Mutating a minibinder against an archaeal regulator

The target is an ArsR family transcriptional regulator from Nitrososphaera.

Target sequence: MARKKELEKALESGPLERLFAGNATAKILDFLSTFREFDYSESDIARYSGVSIRHAQRELPKLERLKLIKMTRISGKSKMYRMDAESQTGMTASKFGLALASIEVDSVLAKEKQKEKPLTA

Starting binder: QLEFSEGLRAFIFLAAYMGKFLKGGMDKEKVKRELKKSYEEALEEYEDEEEREKVKEIIEEAIKEAFQ

The two are predicted to dock like this:
């Protein structure tokens, strides 16, 4: 209970979002690098990332040109995107986000261990 | 004591992060798929059967807490 509450609070925003002060691009990358198994429409990316559709429409082509994400298909009139796990930029960005998240996970877990064990010094 | 792999940390992050998306209407089956993939990746990093059992216990506890 206490551990879950602390983890949820520490991780309620994504790691890139936290590093880059709520930047829309960071929020998009947090979402797509976390939800890697499916592709998503522009409107779904905007909704789940917490950015406006206008921001998503501006940022997604830029991220595609940088090979951070890729367009996978057109479904009706919607472009579908996912993280580019095969490019150097996509792999690097994904690993960077996970490294940041791992530091926060470790920090929360270390705090819980100190509460459970007396200090030895 | 169990050394935490990159995969186990990734799973713990994902399980903690999921609540916000479930509350926001994310398809539960997509969430389950991401958790299953992360779970399999975490277990692949451990060869010792006793360590694998400890990892499974950690994962099961995190899932239980995430879906309370």

Every structure and every effect on binding here is a computed prediction, plausible but unmeasured.

In the binder's second helix, E34 touches target F35 and hydrogen-bonds to the backbone of target R36 and E37. How does E34→S alter recognition of the target?

Result: Predicted recognition worsens. Serine only grazes the site, probably too short to make those backbone bonds. The starting design remains the baseline, our best so far.

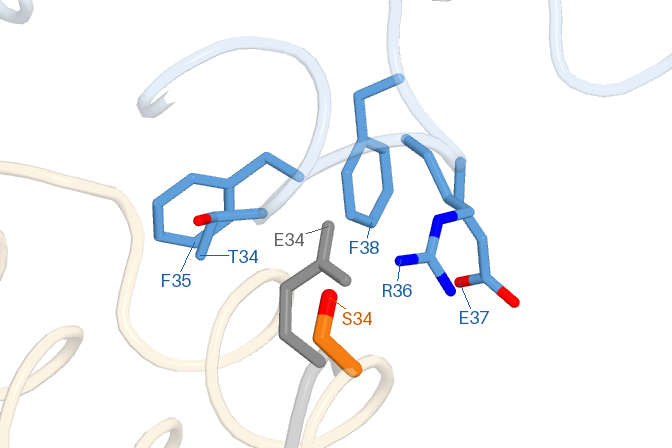
E34→S near target F35, R36 and E37, with the old side chain gray, the new one orange and target residues blue. Throughout, dashed lines are the polar contacts of just the one model drawn; the text goes by what most predictions agree on, which may be fewer bonds.

F13, in the binder's first helix, rests against target L11, P15 and A101. Up, down, or flat: binding after F13→V?

Result: Sharply down, in the prediction. Valine keeps L11 and A101 but loses P15, suggesting that this site needs more reach.

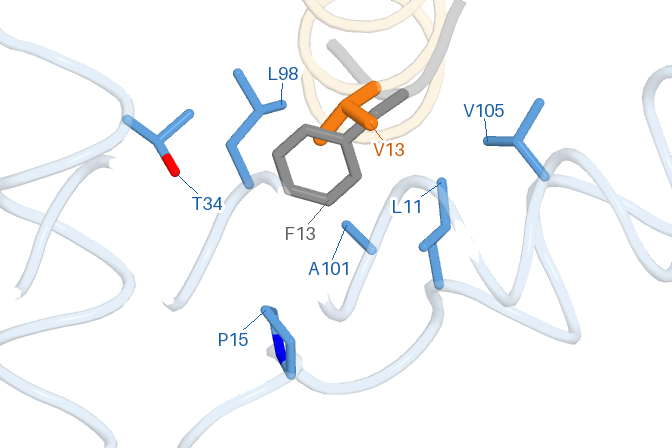
F13→V beside target L11, P15 and A101.

The binder's loop residue M26 lies against target F31, F35, Y40 and Y48, while its second-helix K30 touches F38 and Y40. Does M26→Y with K30→V gain or lose affinity?

Result: It loses predicted affinity. Tyrosine keeps the aromatic neighbours and hydrogen-bonds to Y40, while valine loses Y40. Either mutation could be responsible.

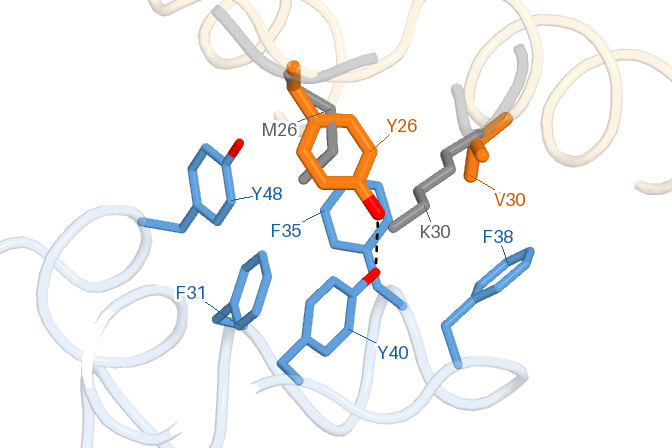
M26→Y and K30→V among target F31, F35, F38, Y40 and Y48.

First-helix Y17 contacts target G14 and T34. What does Y17→F do to recognition?

Result: Modelled recognition worsens greatly. The ring adds contacts with target E12 and S13, but binder K20 and E34 lose backbone bonds to the target. The hydroxyl may help position the ring, though the contacts do not show how.

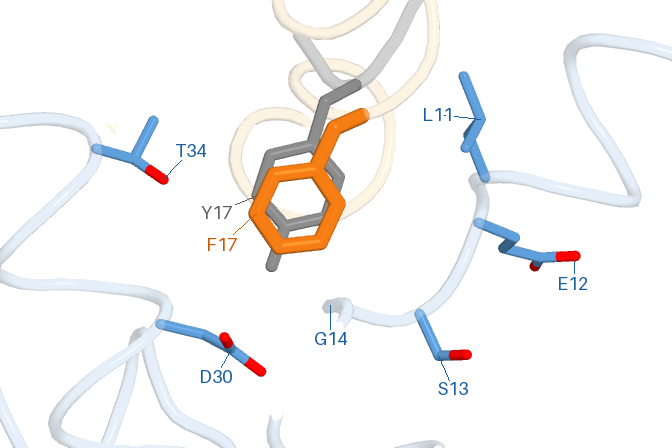
Y17→F near target E12, S13, G14 and T34.

Q68, at the binder's tail, has no steady contact with the target. Up, down, or flat after Q68→L?

Result: Predicted binding is about flat. Leucine finds no lasting partner either, and the baseline stays.

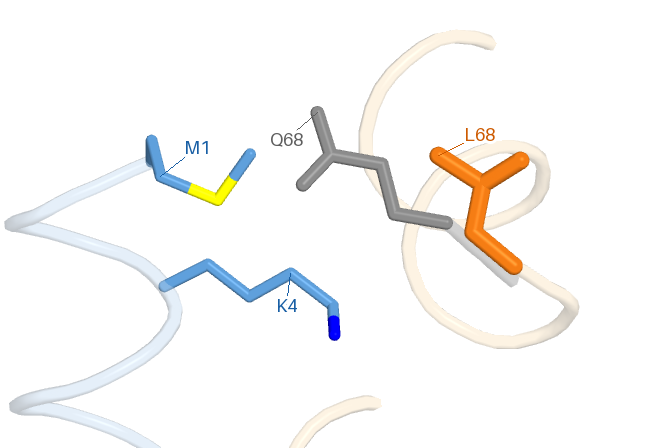
Q68→L with target M1 and K4.

G25, in the loop after the binder's first helix, brushes target R47 and Y48. Does G25→A gain or lose affinity?

Result: It loses a great deal of predicted affinity, and no reliable bound arrangement emerges. The turn may need a backbone shape that glycine adopts more easily than alanine.

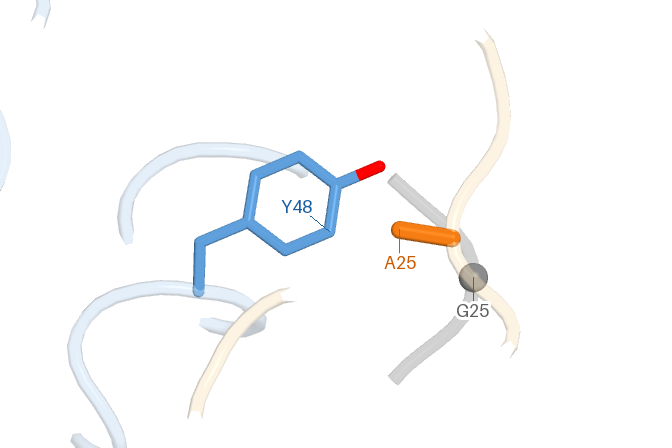
G25→A beside target Y48.

Return to binder Y17, against target G14 and T34. How does Y17→N alter recognition?

Result: Predicted recognition is far worse, and the binder's placement becomes uncertain. Asparagine presumably cannot cover the surface that tyrosine does.

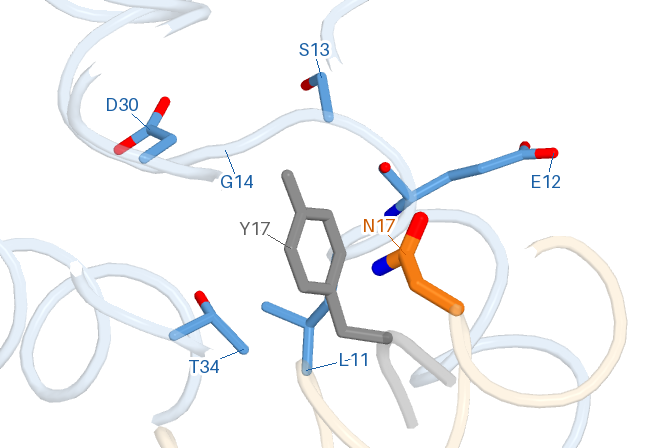
Y17→N near target G14 and T34.

F4, just before the binder's first helix, leans on target L109, while the binder's Q68 lies free. Up, down, or flat after F4→I with Q68→E?

Result: Roughly flat, as computed. Isoleucine lightly touches L109 and glutamate grazes target K4. An aliphatic side chain seems tolerable at position 4, but neither mutation is kept.

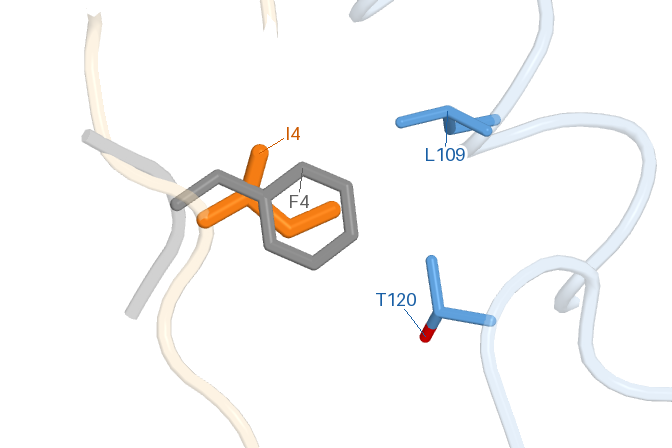
F4→I with target L109 and T120.

Binder M26 sits among target F31, F35, Y40 and Y48. Does M26→P gain or lose affinity?

Result: Expected affinity falls steeply, with no trustworthy model of the complex. Proline lacks methionine's reach and may also distort the loop.

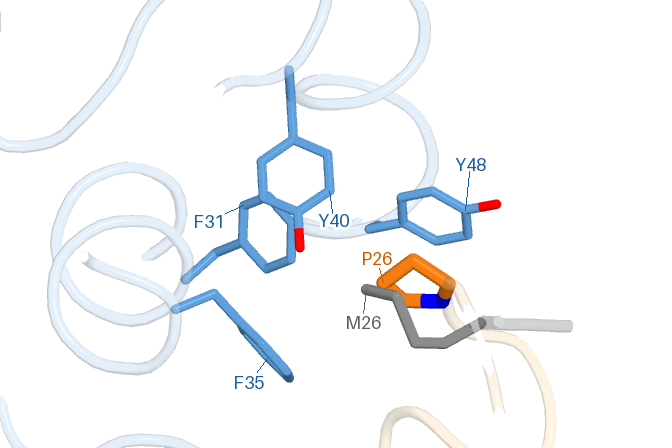
M26→P among target F31, F35, Y40 and Y48.

First-helix K20 hydrogen-bonds to the backbone of target E12. How does K20→H alter recognition?

Result: Predicted recognition worsens greatly, and the binder finds no convincing position. Histidine, shorter and mostly uncharged, probably suits this acidic stretch less well than lysine.

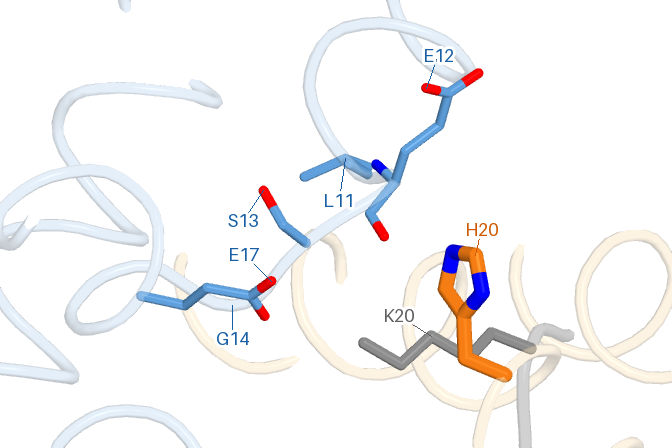
K20→H near target E12 and E17.

Consider binder F4 again, against target L109. Up, down, or flat after F4→N?

Result: Far down, by prediction. Asparagine holds no steady contact. Since the isoleucine variant held up, the likely requirement is hydrophobic character.

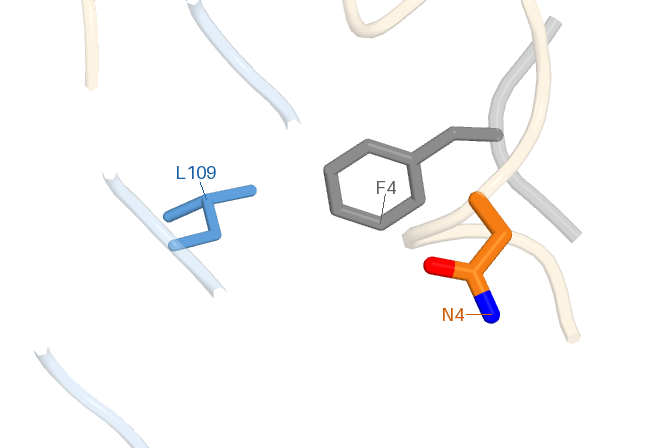
F4→N beside target L109.

First-helix L14 only skims target T34. Does L14→Q gain or lose affinity?

Result: It gains predicted affinity and becomes the baseline. Glutamine lightly touches T34 and L98, while binder Y17 picks up target S13 and F35, and binder E34 adds contact with R36. The neighbours may settle better, since glutamine's own contacts explain little.

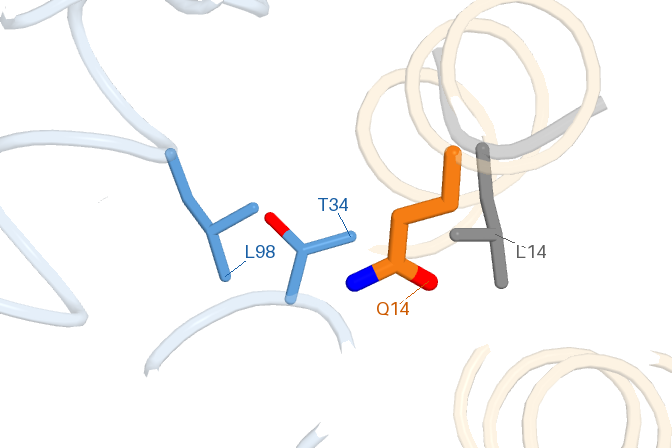
L14→Q with target T34 and L98.

First-helix R9 touches target S102 and V105 and forms a salt bridge with D106. How does R9→K alter recognition?

Result: Modelled recognition improves, and K9 joins Q14 in the baseline. Lysine keeps the same partners and the salt bridge, so the contacts leave the gain unexplained.

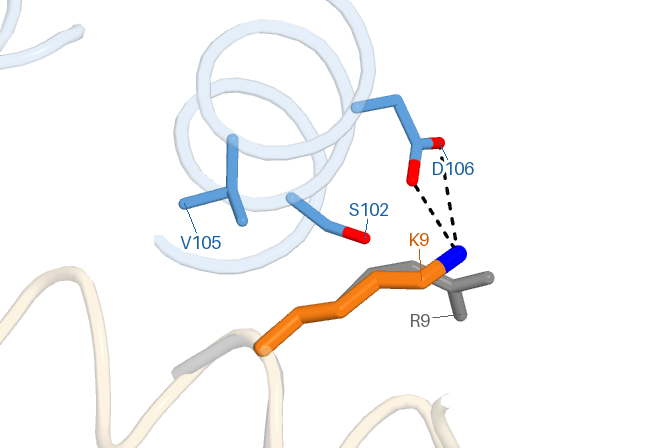
R9→K beside target S102, V105 and D106.

Binder Y17 now touches target S13, G14, T34 and F35, and second-helix K37 forms a salt bridge with the target's E37. Up, down, or flat after Y17→H with K37→E?

Result: Predicted binding is sharply down. Histidine bonds to the backbone of target L11 and E12 but loses G14, T34 and F35. The new glutamate faces a like charge where there was attraction. Both mutations plausibly hurt, and this step cannot separate them.

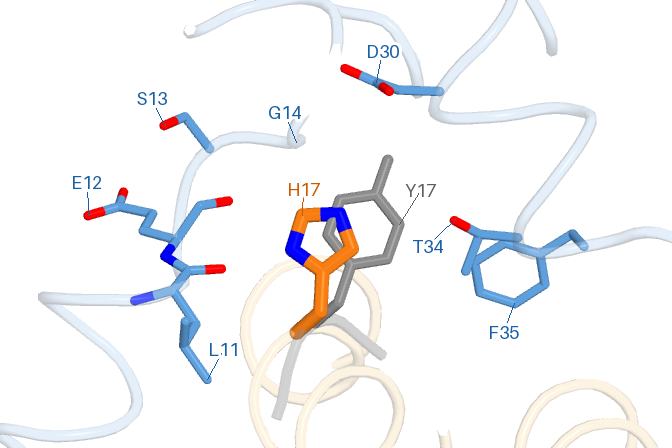
Y17→H near target L11, E12, S13 and T34.

Binder E34 still bonds to the backbone of target R36 and E37, and binder Q68 now brushes target K4. Does E34→I with Q68→K gain or lose affinity?

Result: It loses predicted affinity. Isoleucine meets target F35 and F38, but its side chain cannot hydrogen-bond, and lysine makes no steady contact. The earlier serine result makes the lost backbone bonds the likelier cause.

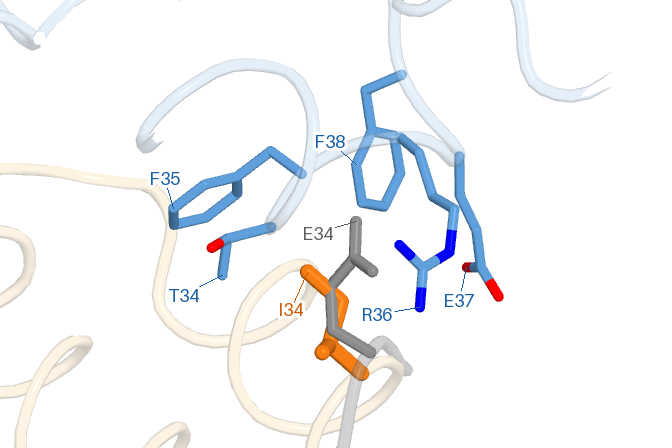
E34→I near target F35, R36, E37 and F38.

Binder F13 now contacts target L11, P15, L98 and A101, with binder Q68 still just touching K4. How does F13→I with Q68→E alter recognition?

Result: Computed recognition is far worse, despite a salt bridge from E68 to target K4. Isoleucine reaches V105 but loses P15 and L98. Its resemblance to valine, another branched residue that missed P15, points to position 13.

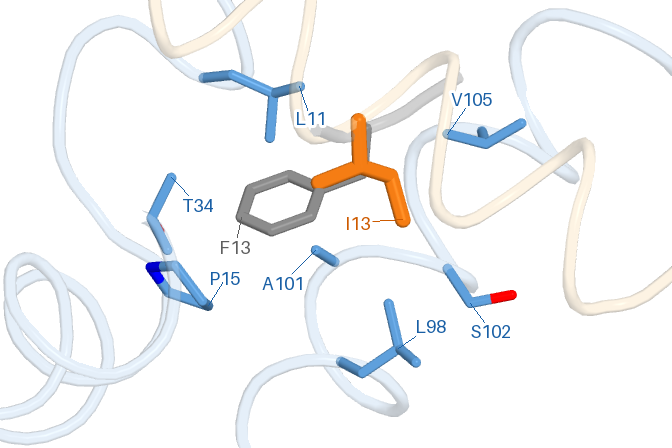
F13→I among target L11, P15, L98, A101 and V105.

Binder F13 has those same neighbours, and first-helix F21 lies against target F31, F35 and Y48. Up, down, or flat after F13→Q with F21→I?

Result: Up, in the prediction, and both mutations enter the baseline. Glutamine keeps L11, P15 and A101, and hydrogen-bonds to target R18 and the backbone of L11 and S13. Isoleucine retains F35 and Y48, while binder Y17 takes up F31. Glutamine's length and polar tip look well suited, but neither mutation can be credited alone.

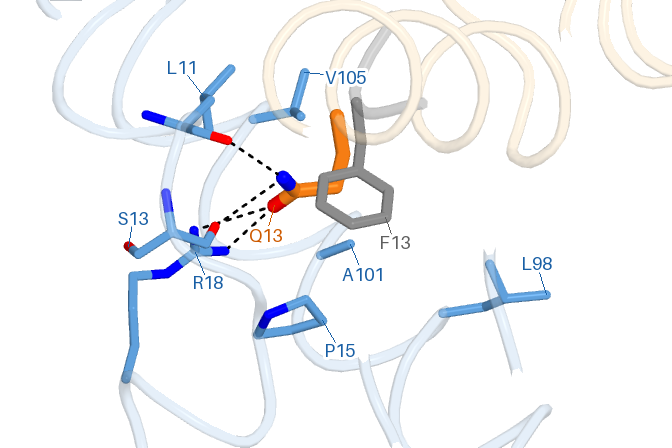
F13→Q among target L11, S13, P15, R18 and A101.

Binder E34 makes its backbone bonds to target R36 and E37 while sitting near E37's like charge. Does E34→R gain or lose affinity?

Result: It loses predicted affinity. Arginine forms a salt bridge with E37 and bonds to the backbone of target T34, but gives up the original backbone bonds, as serine and isoleucine did. Those bonds apparently outweigh matching the charges.

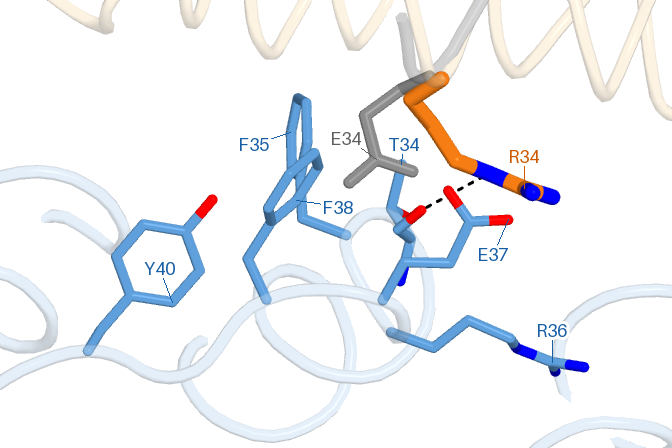
E34→R near target T34, F35, R36 and E37.

G24, ending the binder's first helix, makes glancing contact with target R47 and Y48. How does G24→K alter recognition?

Result: Predicted recognition is essentially unchanged. Lysine rests against Y48, and the position gains hydrogen bonds to both target residues, without evident benefit. The baseline keeps glycine.

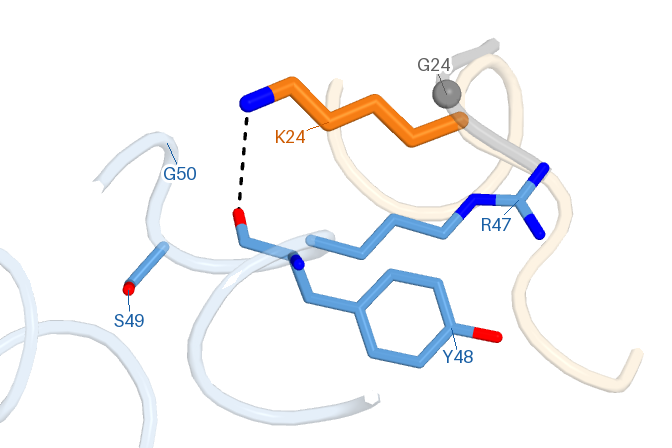
G24→K beside target R47 and Y48.

The best design overall carries R9→K, F13→Q, L14→Q and F21→I. It is predicted to bind far better than the start, with a confidently modelled interface.

Final binder: QLEFSEGLKAFIQQAAYMGKILKGGMDKEKVKRELKKSYEEALEEYEDEEEREKVKEIIEEAIKEAFQ

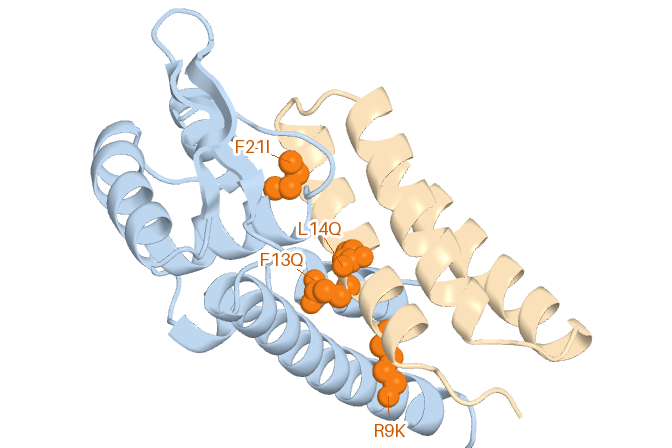
The final complex, with the target pale blue, the binder pale orange and the mutated side chains as orange spheres.

So what does this target want? Along the binder's first helix and just before it, the predictions favor a hydrophobic residue at 4 for target L109, lysine at 9 for D106, glutamine at 14, and lysine at 20 near E12. Position 13 appears to need enough reach for target P15, and does best as a hydrogen-bonding glutamine, tested alongside isoleucine at 21. Binder Y17, I21 and M26 cover the target's aromatic patch of F31, F35, Y40 and Y48, with glycine at 25 probably shaping the turn. In the second helix, they favor glutamate at 34 for the backbone of target R36 and E37.

The predictions disfavor valine or isoleucine at 13, every tested replacement for binder Y17 or E34, asparagine at 4, histidine at 20, alanine at 25 and proline at 26. Positions 24 and 68 seem tolerant, and a new salt bridge or hydrogen bond is no guarantee of better predicted binding.